Q: How does a nanobody hold a largely helical surface where small nonpolar patches lie among charged side chains?

A: It must cover the patches while accommodating the charges. Here the target is a DUF1476 domain-containing protein from Yoonia. All structures and binding outcomes that follow are computed, not measured.

Q: These are the sequences, each numbered sequentially rather than by an antibody scheme.

Target: MNTLEERERAFEAKFAHDQEMQFNAIARRNHLLGEWAAALLDKNISETAAYADEIVKVGTAARDDSVILQKLAADLGPRVDGATLHAQMTTLLQEAKAQVLREC

Starting nanobody, the first baseline: QVQLQESGGGVVGPGGSLRLACAFSGRIDGNAVVAWFRQTPGEERDFVAAILWENGETSYGDFVEGRFTITRDNAKNTVNLQMNFLKPEDTADYYCAALIIDGGGRFYVYWGQGTQVTVSS

This is the structural model for those sequences.
Amino acid sequence: MNTLEERERAFEAKFAHDQEMQFNAIARRNHLLGEWAAALLDKNISETAAYADEIVKVGTAARDDSVILQKLAADLGPRVDGATLHAQMTTLLQEAKAQVLREC
Amino acid sequence: QVQLQESGGGVVGPGGSLRLACAFSGRIDGNAVVAWFRQTPGEERDFVAAILWENGETSYGDFVEGRFTITRDNAKNTVNLQMNFLKPEDTADYYCAALIIDGGGRFYVYWGQGTQVTVSS
Repeated sequence: MNTLEERERAFEAKFAHDQEMQFNAIARRNHLLGEWAAALLDKNISETAAYADEIVKVGTAARDDSVILQKLAADLGPRVDGATLHAQMTTLLQEAKAQVLREC
Repeated sequence: QVQLQESGGGVVGPGGSLRLACAFSGRIDGNAVVAWFRQTPGEERDFVAAILWENGETSYGDFVEGRFTITRDNAKNTVNLQMNFLKPEDTADYYCAALIIDGGGRFYVYWGQGTQVTVSS
């Protein structure tokens, strides 16, 4: 196998891996969102874990982020505004991507 | 550790039907999400359908338009995707994924290797 063929195989494997990592990062972001929201709701350690698990489940089963946004907005109520919620989703996705990369 | 294996892909004409299956090597407990995605070369994976293992609740991508049905089979330890009224734009690699929630804030995601669906005009 020559060097050009090796490079093509490596790129295709990396691209497939990156697509899987992007989905894994979304699940991780939803977990982080759950922990953040649980803190604002004054949940204890056990309740936080359960809430985060539910946010991961709901968000990962959904076709897009609208479901998780609606759930978080309903649960948090006046504790946050929509701009804060959207900003947190963006920030935590970046953190989630970093976490997934470190776990590789 | 759970391993996933897709099957049921193939070639079909427009308007045809295919039934995909995702088989699991280990038992899926009640705290899991199983989903189907599809991908064309060079594009991101599109969400097709998901099912909550515990209660059977489902969701679908907008492009499905009532044509696909996701179901679970506890006895066979599989999740199935019935695809009806197939269109050329449904041509893709179809992947199943399982999100296993371990409790205590831990979860794991497992991917299958994919099965090709080709809808030829």

Binder Leu52 in CDR2 touches target Lys57 and Ala61, and Leu99 in CDR3 touches target Val56 and Thr60. Leu52 to Tyr with Leu99 to Trp would impair recognition. True?

A: True, predicted recognition falls sharply, and no reliable complex emerges. The added bulk may not fit, but neither edit can be singled out.

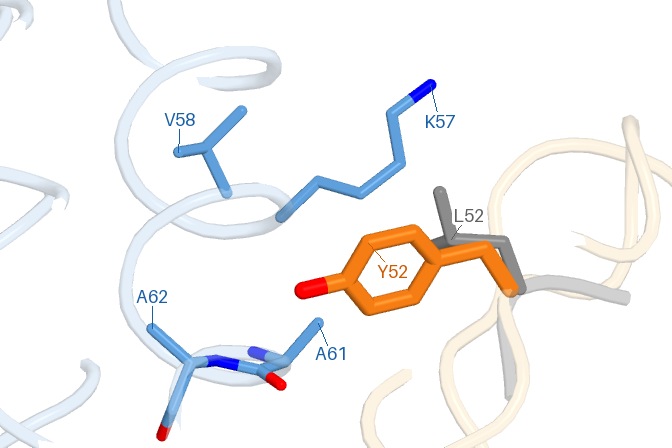
Leu52 to Tyr, overlaid on the earlier pose near target Lys57 and Ala61, with the old side chain gray, the new orange and target residues blue. Only one of the repeated predictions is pictured each time, with dashes for its possible hydrogen bonds; only those that persist from model to model count as bonds in the text.

Q: Phe107 in CDR3 lies against target Ala27, Arg28, His31 and Val56. How does Phe107 to Pro change binding?

A: It erodes predicted binding. Proline keeps those neighbors, but binder Gly105 loses its backbone hydrogen bond to target Asp53, and binder Arg106 gains a salt bridge to target Glu103 while nearing the like-charged Arg28. The loop probably settles differently.

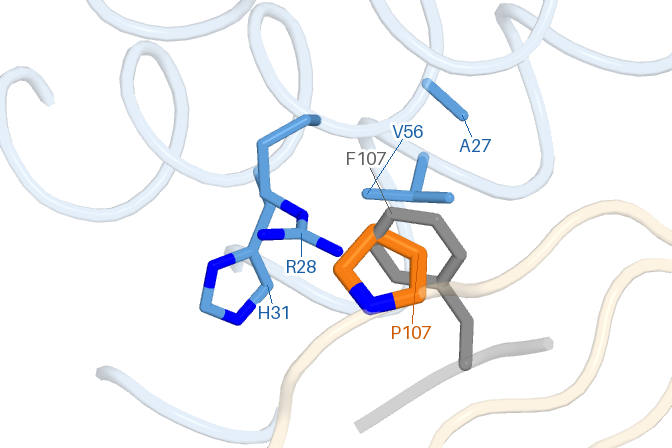
Phe107 to Pro beside target Ala27, Arg28, His31 and Val56.

Q: Gly104 in CDR3 only grazes target Ala49 and Asp53. Would Gly104 to Arg strengthen the grip?

A: No, the modelled grip weakens. Arginine stays just as marginal, while the Gly105 bond to target Asp53 and binder Arg45's salt bridge to target Glu20 disappear. Glycine's flexibility may matter here.

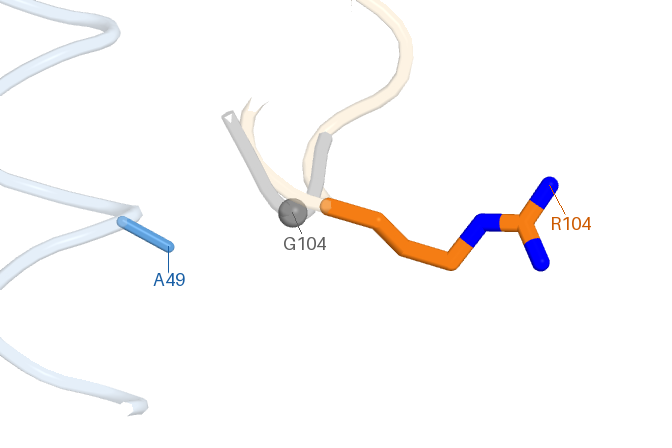
Gly104 to Arg near target Ala49.

Q: Leu99 rests on target Val56 and Thr60, and CDR3's Val109 on target Phe23 and Asn24. Is Leu99 to Phe with Val109 to Tyr worth synthesizing for tighter binding?

A: No, it is predicted to bind worse. The pose shifts: Phe99 meets target Ala27, Tyr109 hydrogen-bonds to target Arg28, and binder Val33 and Ala50 leave target Ala61. Together the rings seem to displace the binder.

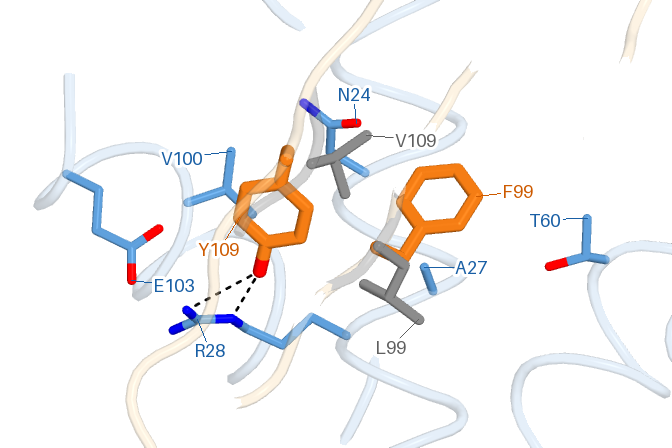
Leu99 to Phe and Val109 to Tyr near target Asn24, Ala27 and Arg28, with the old binder laid onto the new pose.

Q: Ile101 in CDR3 packs against target Asp53 and Lys57. Does Ile101 to Ala raise, lower or preserve binding?

A: It lowers predicted binding greatly, leaving no dependable pose. Alanine is probably too short to cover the nonpolar stretches of those side chains.

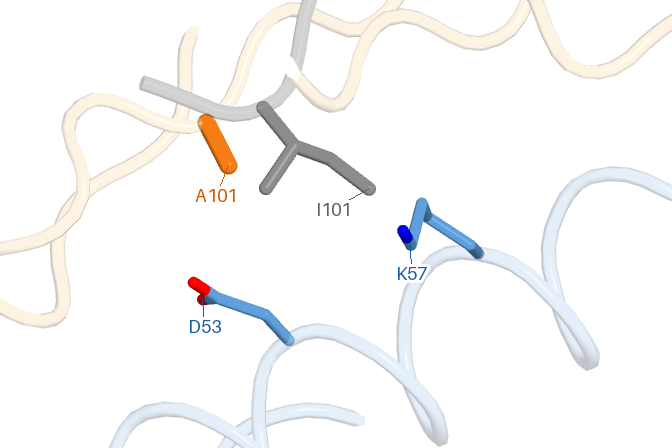
Ile101 to Ala beside target Asp53 and Lys57.

Q: The backbone of CDR3's Gly105 hydrogen-bonds to target His31 and Asp53. Gly105 to His would impair recognition. True?

A: Not true; predicted recognition improves, and this becomes the baseline. Histidine packs against target Ala49 and Asp53 and hydrogen-bonds to the latter, so its polar ring plausibly fills unused space beside the acid. Binder Leu52 meanwhile slips off target Lys57.

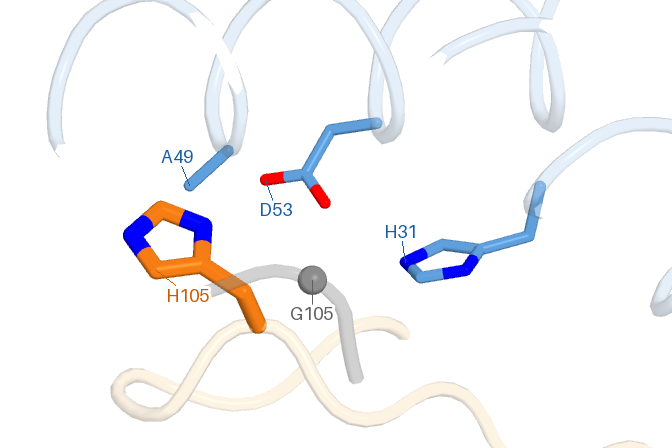
Gly105 to His among target His31, Ala49 and Asp53.

Q: Ile101 still touches target Asp53 and Lys57. What does Ile101 to Glu do to binding?

A: It erodes predicted binding severely. Glutamate sits near Asp53, and binder Phe107 leaves target Ala27 and Arg28. Repulsion between the acids is a likely cause.

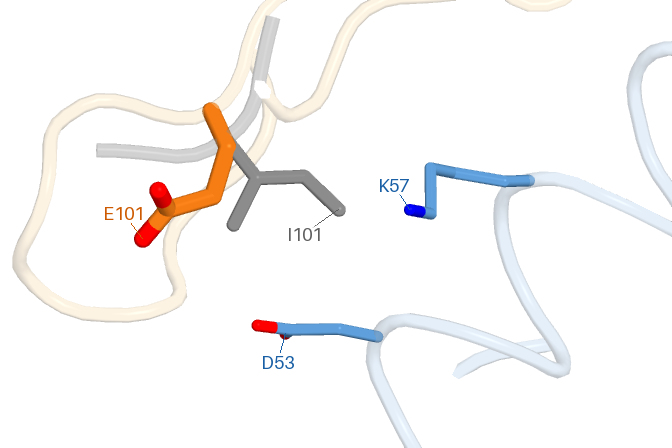
Ile101 to Glu near target Asp53 and Lys57.

Q: With Ile101 on target Asp53 and Lys57, and Phe107 on target Ala27, Arg28, His31 and Val56, would Ile101 to Leu plus Phe107 to Tyr strengthen the grip?

A: No, the computed grip is far weaker. Leucine keeps both neighbors, while tyrosine loses Val56 and hydrogen-bonds to Arg28. These modest differences don't explain so large a drop.

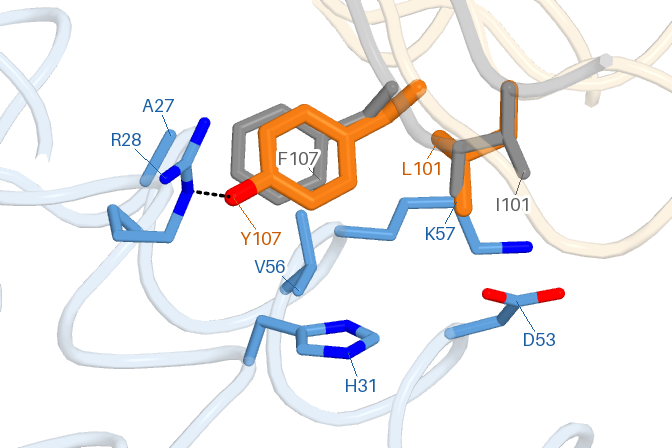
Ile101 to Leu and Phe107 to Tyr near target Arg28, Asp53, Val56 and Lys57.

Q: His105 engages target Ala49 and Asp53, and Val109 now touches only target Phe23. Is His105 to Ser with Val109 to Ile worth making?

A: No, it is expected to bind worse. Isoleucine adds target Asn24, but serine offers only a backbone bond to Asp53. Losing the ring's packing may outweigh that gain, though the edits aren't separated.

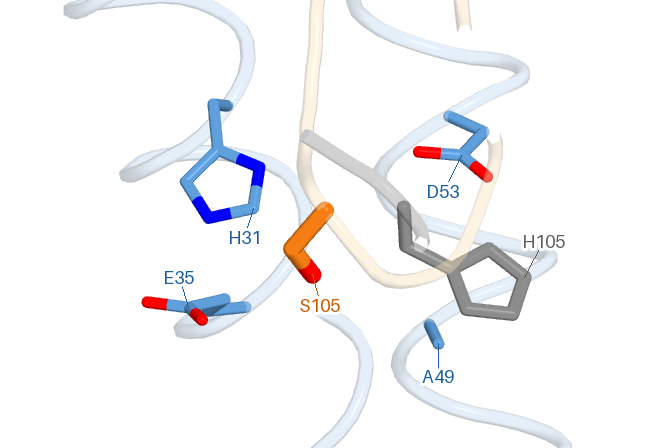
His105 to Ser near target His31, Ala49 and Asp53.

Q: Consider Ile101 to Pro, again at the contact with target Asp53 and Lys57. Does binding rise, fall or hold?

A: It falls steeply in the prediction, with no credible pose. Proline may both shorten the side chain's reach and distort the loop.

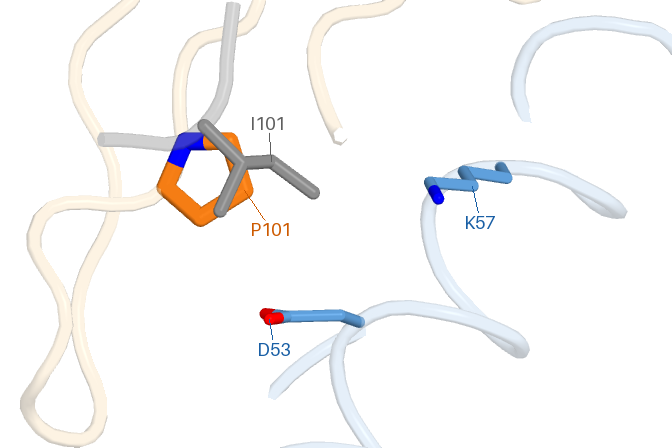
Ile101 to Pro beside target Asp53 and Lys57.

Q: Leu52 now just brushes target Ala61. Leu52 to Tyr alone would impair recognition. True?

A: Not true; modelled recognition improves, giving a new baseline. Tyrosine packs against target Lys57 and Ala61, its broad ring likely covering lysine's hydrocarbon stem. This casts suspicion on Trp99 in the first design, although the baseline differed.

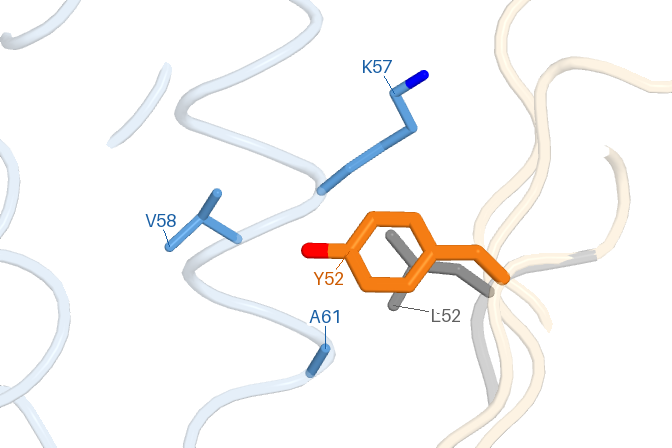
Leu52 to Tyr beside target Lys57, Val58 and Ala61.

Q: Ser59 in CDR2 hydrogen-bonds to target Ala61's backbone, and Leu99 touches target Val56 and Thr60. How does Ser59 to Pro with Leu99 to Phe affect binding?

A: Predicted binding drops drastically, and no trustworthy complex forms. Proline lacks serine's hydrogen-bond donors and phenylalanine may crowd the helix; either could be responsible.

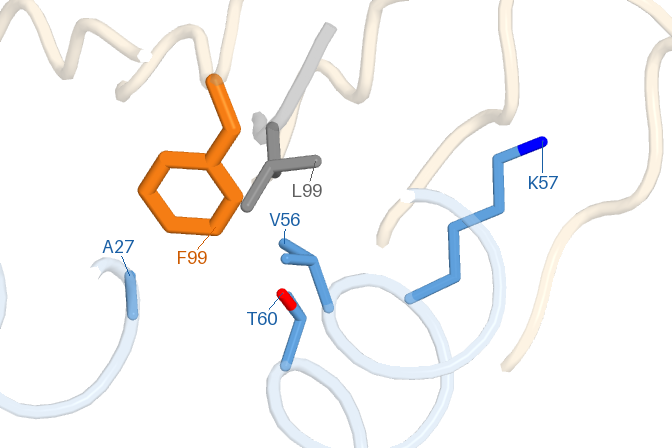
Leu99 to Phe near target Ala27, Val56, Lys57 and Thr60.

Q: Leu99 covers target Val56 and Thr60, and Ile101 target Asp53 and Lys57. Would Leu99 to Asp with Ile101 to Tyr tighten the grip?

A: No, the predicted grip is much weaker, without a convincing pose. Burying a charge against valine could be costly, as could fitting a ring into isoleucine's space.

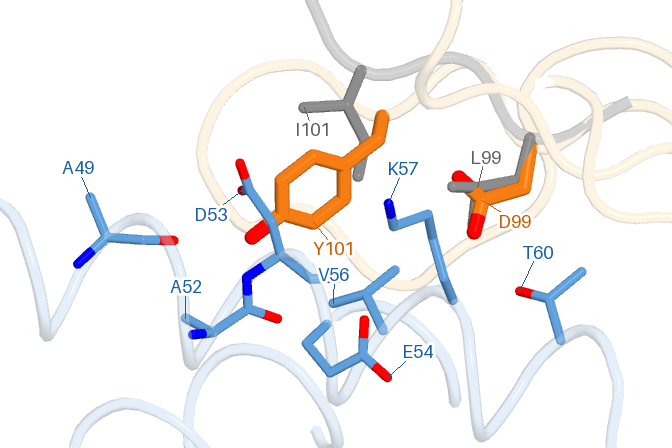
Leu99 to Asp and Ile101 to Tyr, overlaid on the earlier pose near target Asp53, Val56, Lys57 and Thr60.

Q: Phe107 contacts target Ala27, Arg28, His31 and Val56, and Val109 target Phe23. Is Phe107 to Pro with Val109 to Ile worth synthesizing?

A: Yes, predicted binding improves, and both edits join the baseline. Proline keeps those neighbors, while isoleucine adds target Ala27 and a backbone bond to target Asn24. Target Arg63 switches its salt bridge from binder Asp62 to Asp46. Both edits appeared in weaker designs earlier, so the gain may depend on their pairing or on the changed baseline.

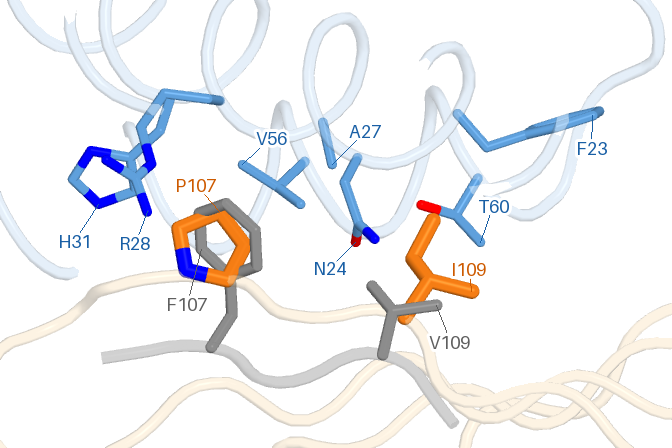
Phe107 to Pro and Val109 to Ile along target Phe23, Asn24, Ala27 and Arg28.

Q: His105 engages target His31, Ala49 and Asp53, and Pro107 target Ala27, Arg28, His31 and Val56. Does His105 to Tyr with Pro107 to Tyr raise, lower or preserve binding?

A: It lowers computed binding heavily, and the pose becomes unreliable. Two larger rings may overcrowd the loop.

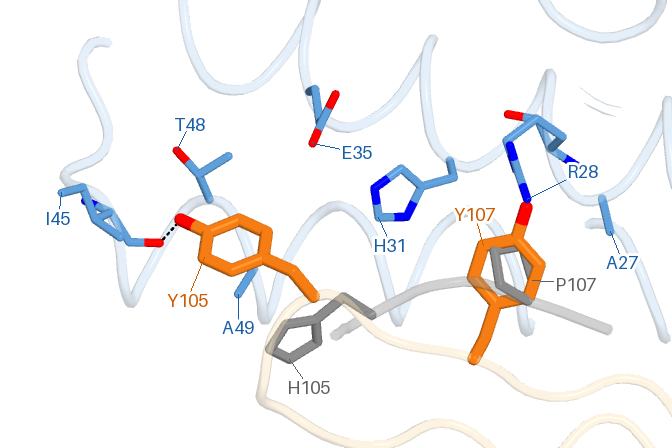
His105 to Tyr and Pro107 to Tyr near target Ala27, Arg28, His31 and Ala49.

Q: Ile101 now touches target Asp53 and Val56. Ile101 to Thr would impair recognition. True?

A: True, predicted recognition is impaired. Threonine loses Val56, and binder His105 loses its packing and side-chain bond at Asp53. Isoleucine's longer nonpolar branch seems to support the neighboring loop too.

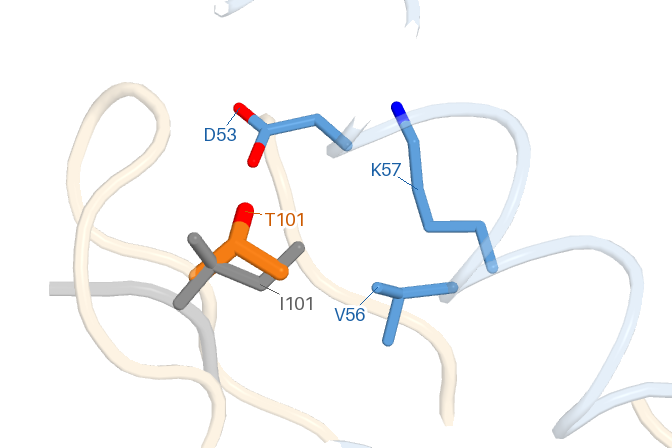
Ile101 to Thr near target Asp53, Val56 and Lys57.

Q: Which design comes out best overall?

A: The one carrying Tyr52, His105, Pro107 and Ile109. It is predicted to bind far better than the start, with a confidently modelled interface.

Its sequence: QVQLQESGGGVVGPGGSLRLACAFSGRIDGNAVVAWFRQTPGEERDFVAAIYWENGETSYGDFVEGRFTITRDNAKNTVNLQMNFLKPEDTADYYCAALIIDGGHRPYIYWGQGTQVTVSS

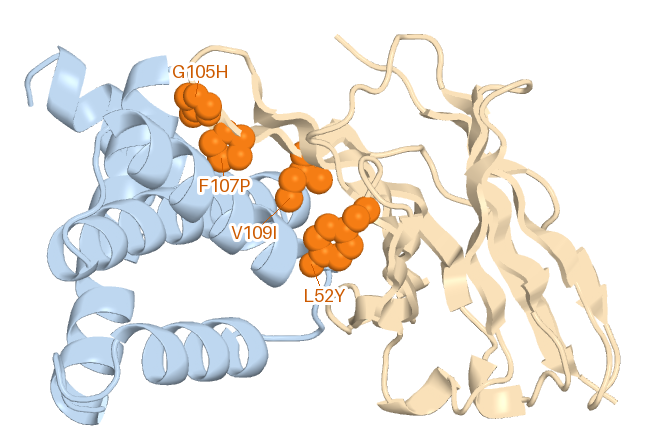
The final complex, with the target pale blue, the binder pale orange and the changed side chains as orange spheres.

Q: What does this target want from a binder?

A: The predictions favor an aliphatic core: binder Leu99 against target Val56 and Thr60, and Ile101 against Asp53 and Val56. Around it they favor a polar ring, His105, at target Asp53, an aromatic Tyr52 over target Lys57 and Ala61, and Pro107 together with Ile109 along the helix from target Phe23 to His31. Binder framework residues Phe37 and Trp111 cover target Phe23, while Arg45 and Asp46 pair with target Glu20 and Arg63.

They disfavor arginine at binder position 104 and shrinking Ile101 or making it polar, especially acidic. Designs replacing Leu99 or placing tyrosine at 107 also fare worse, though those edits only appear alongside others.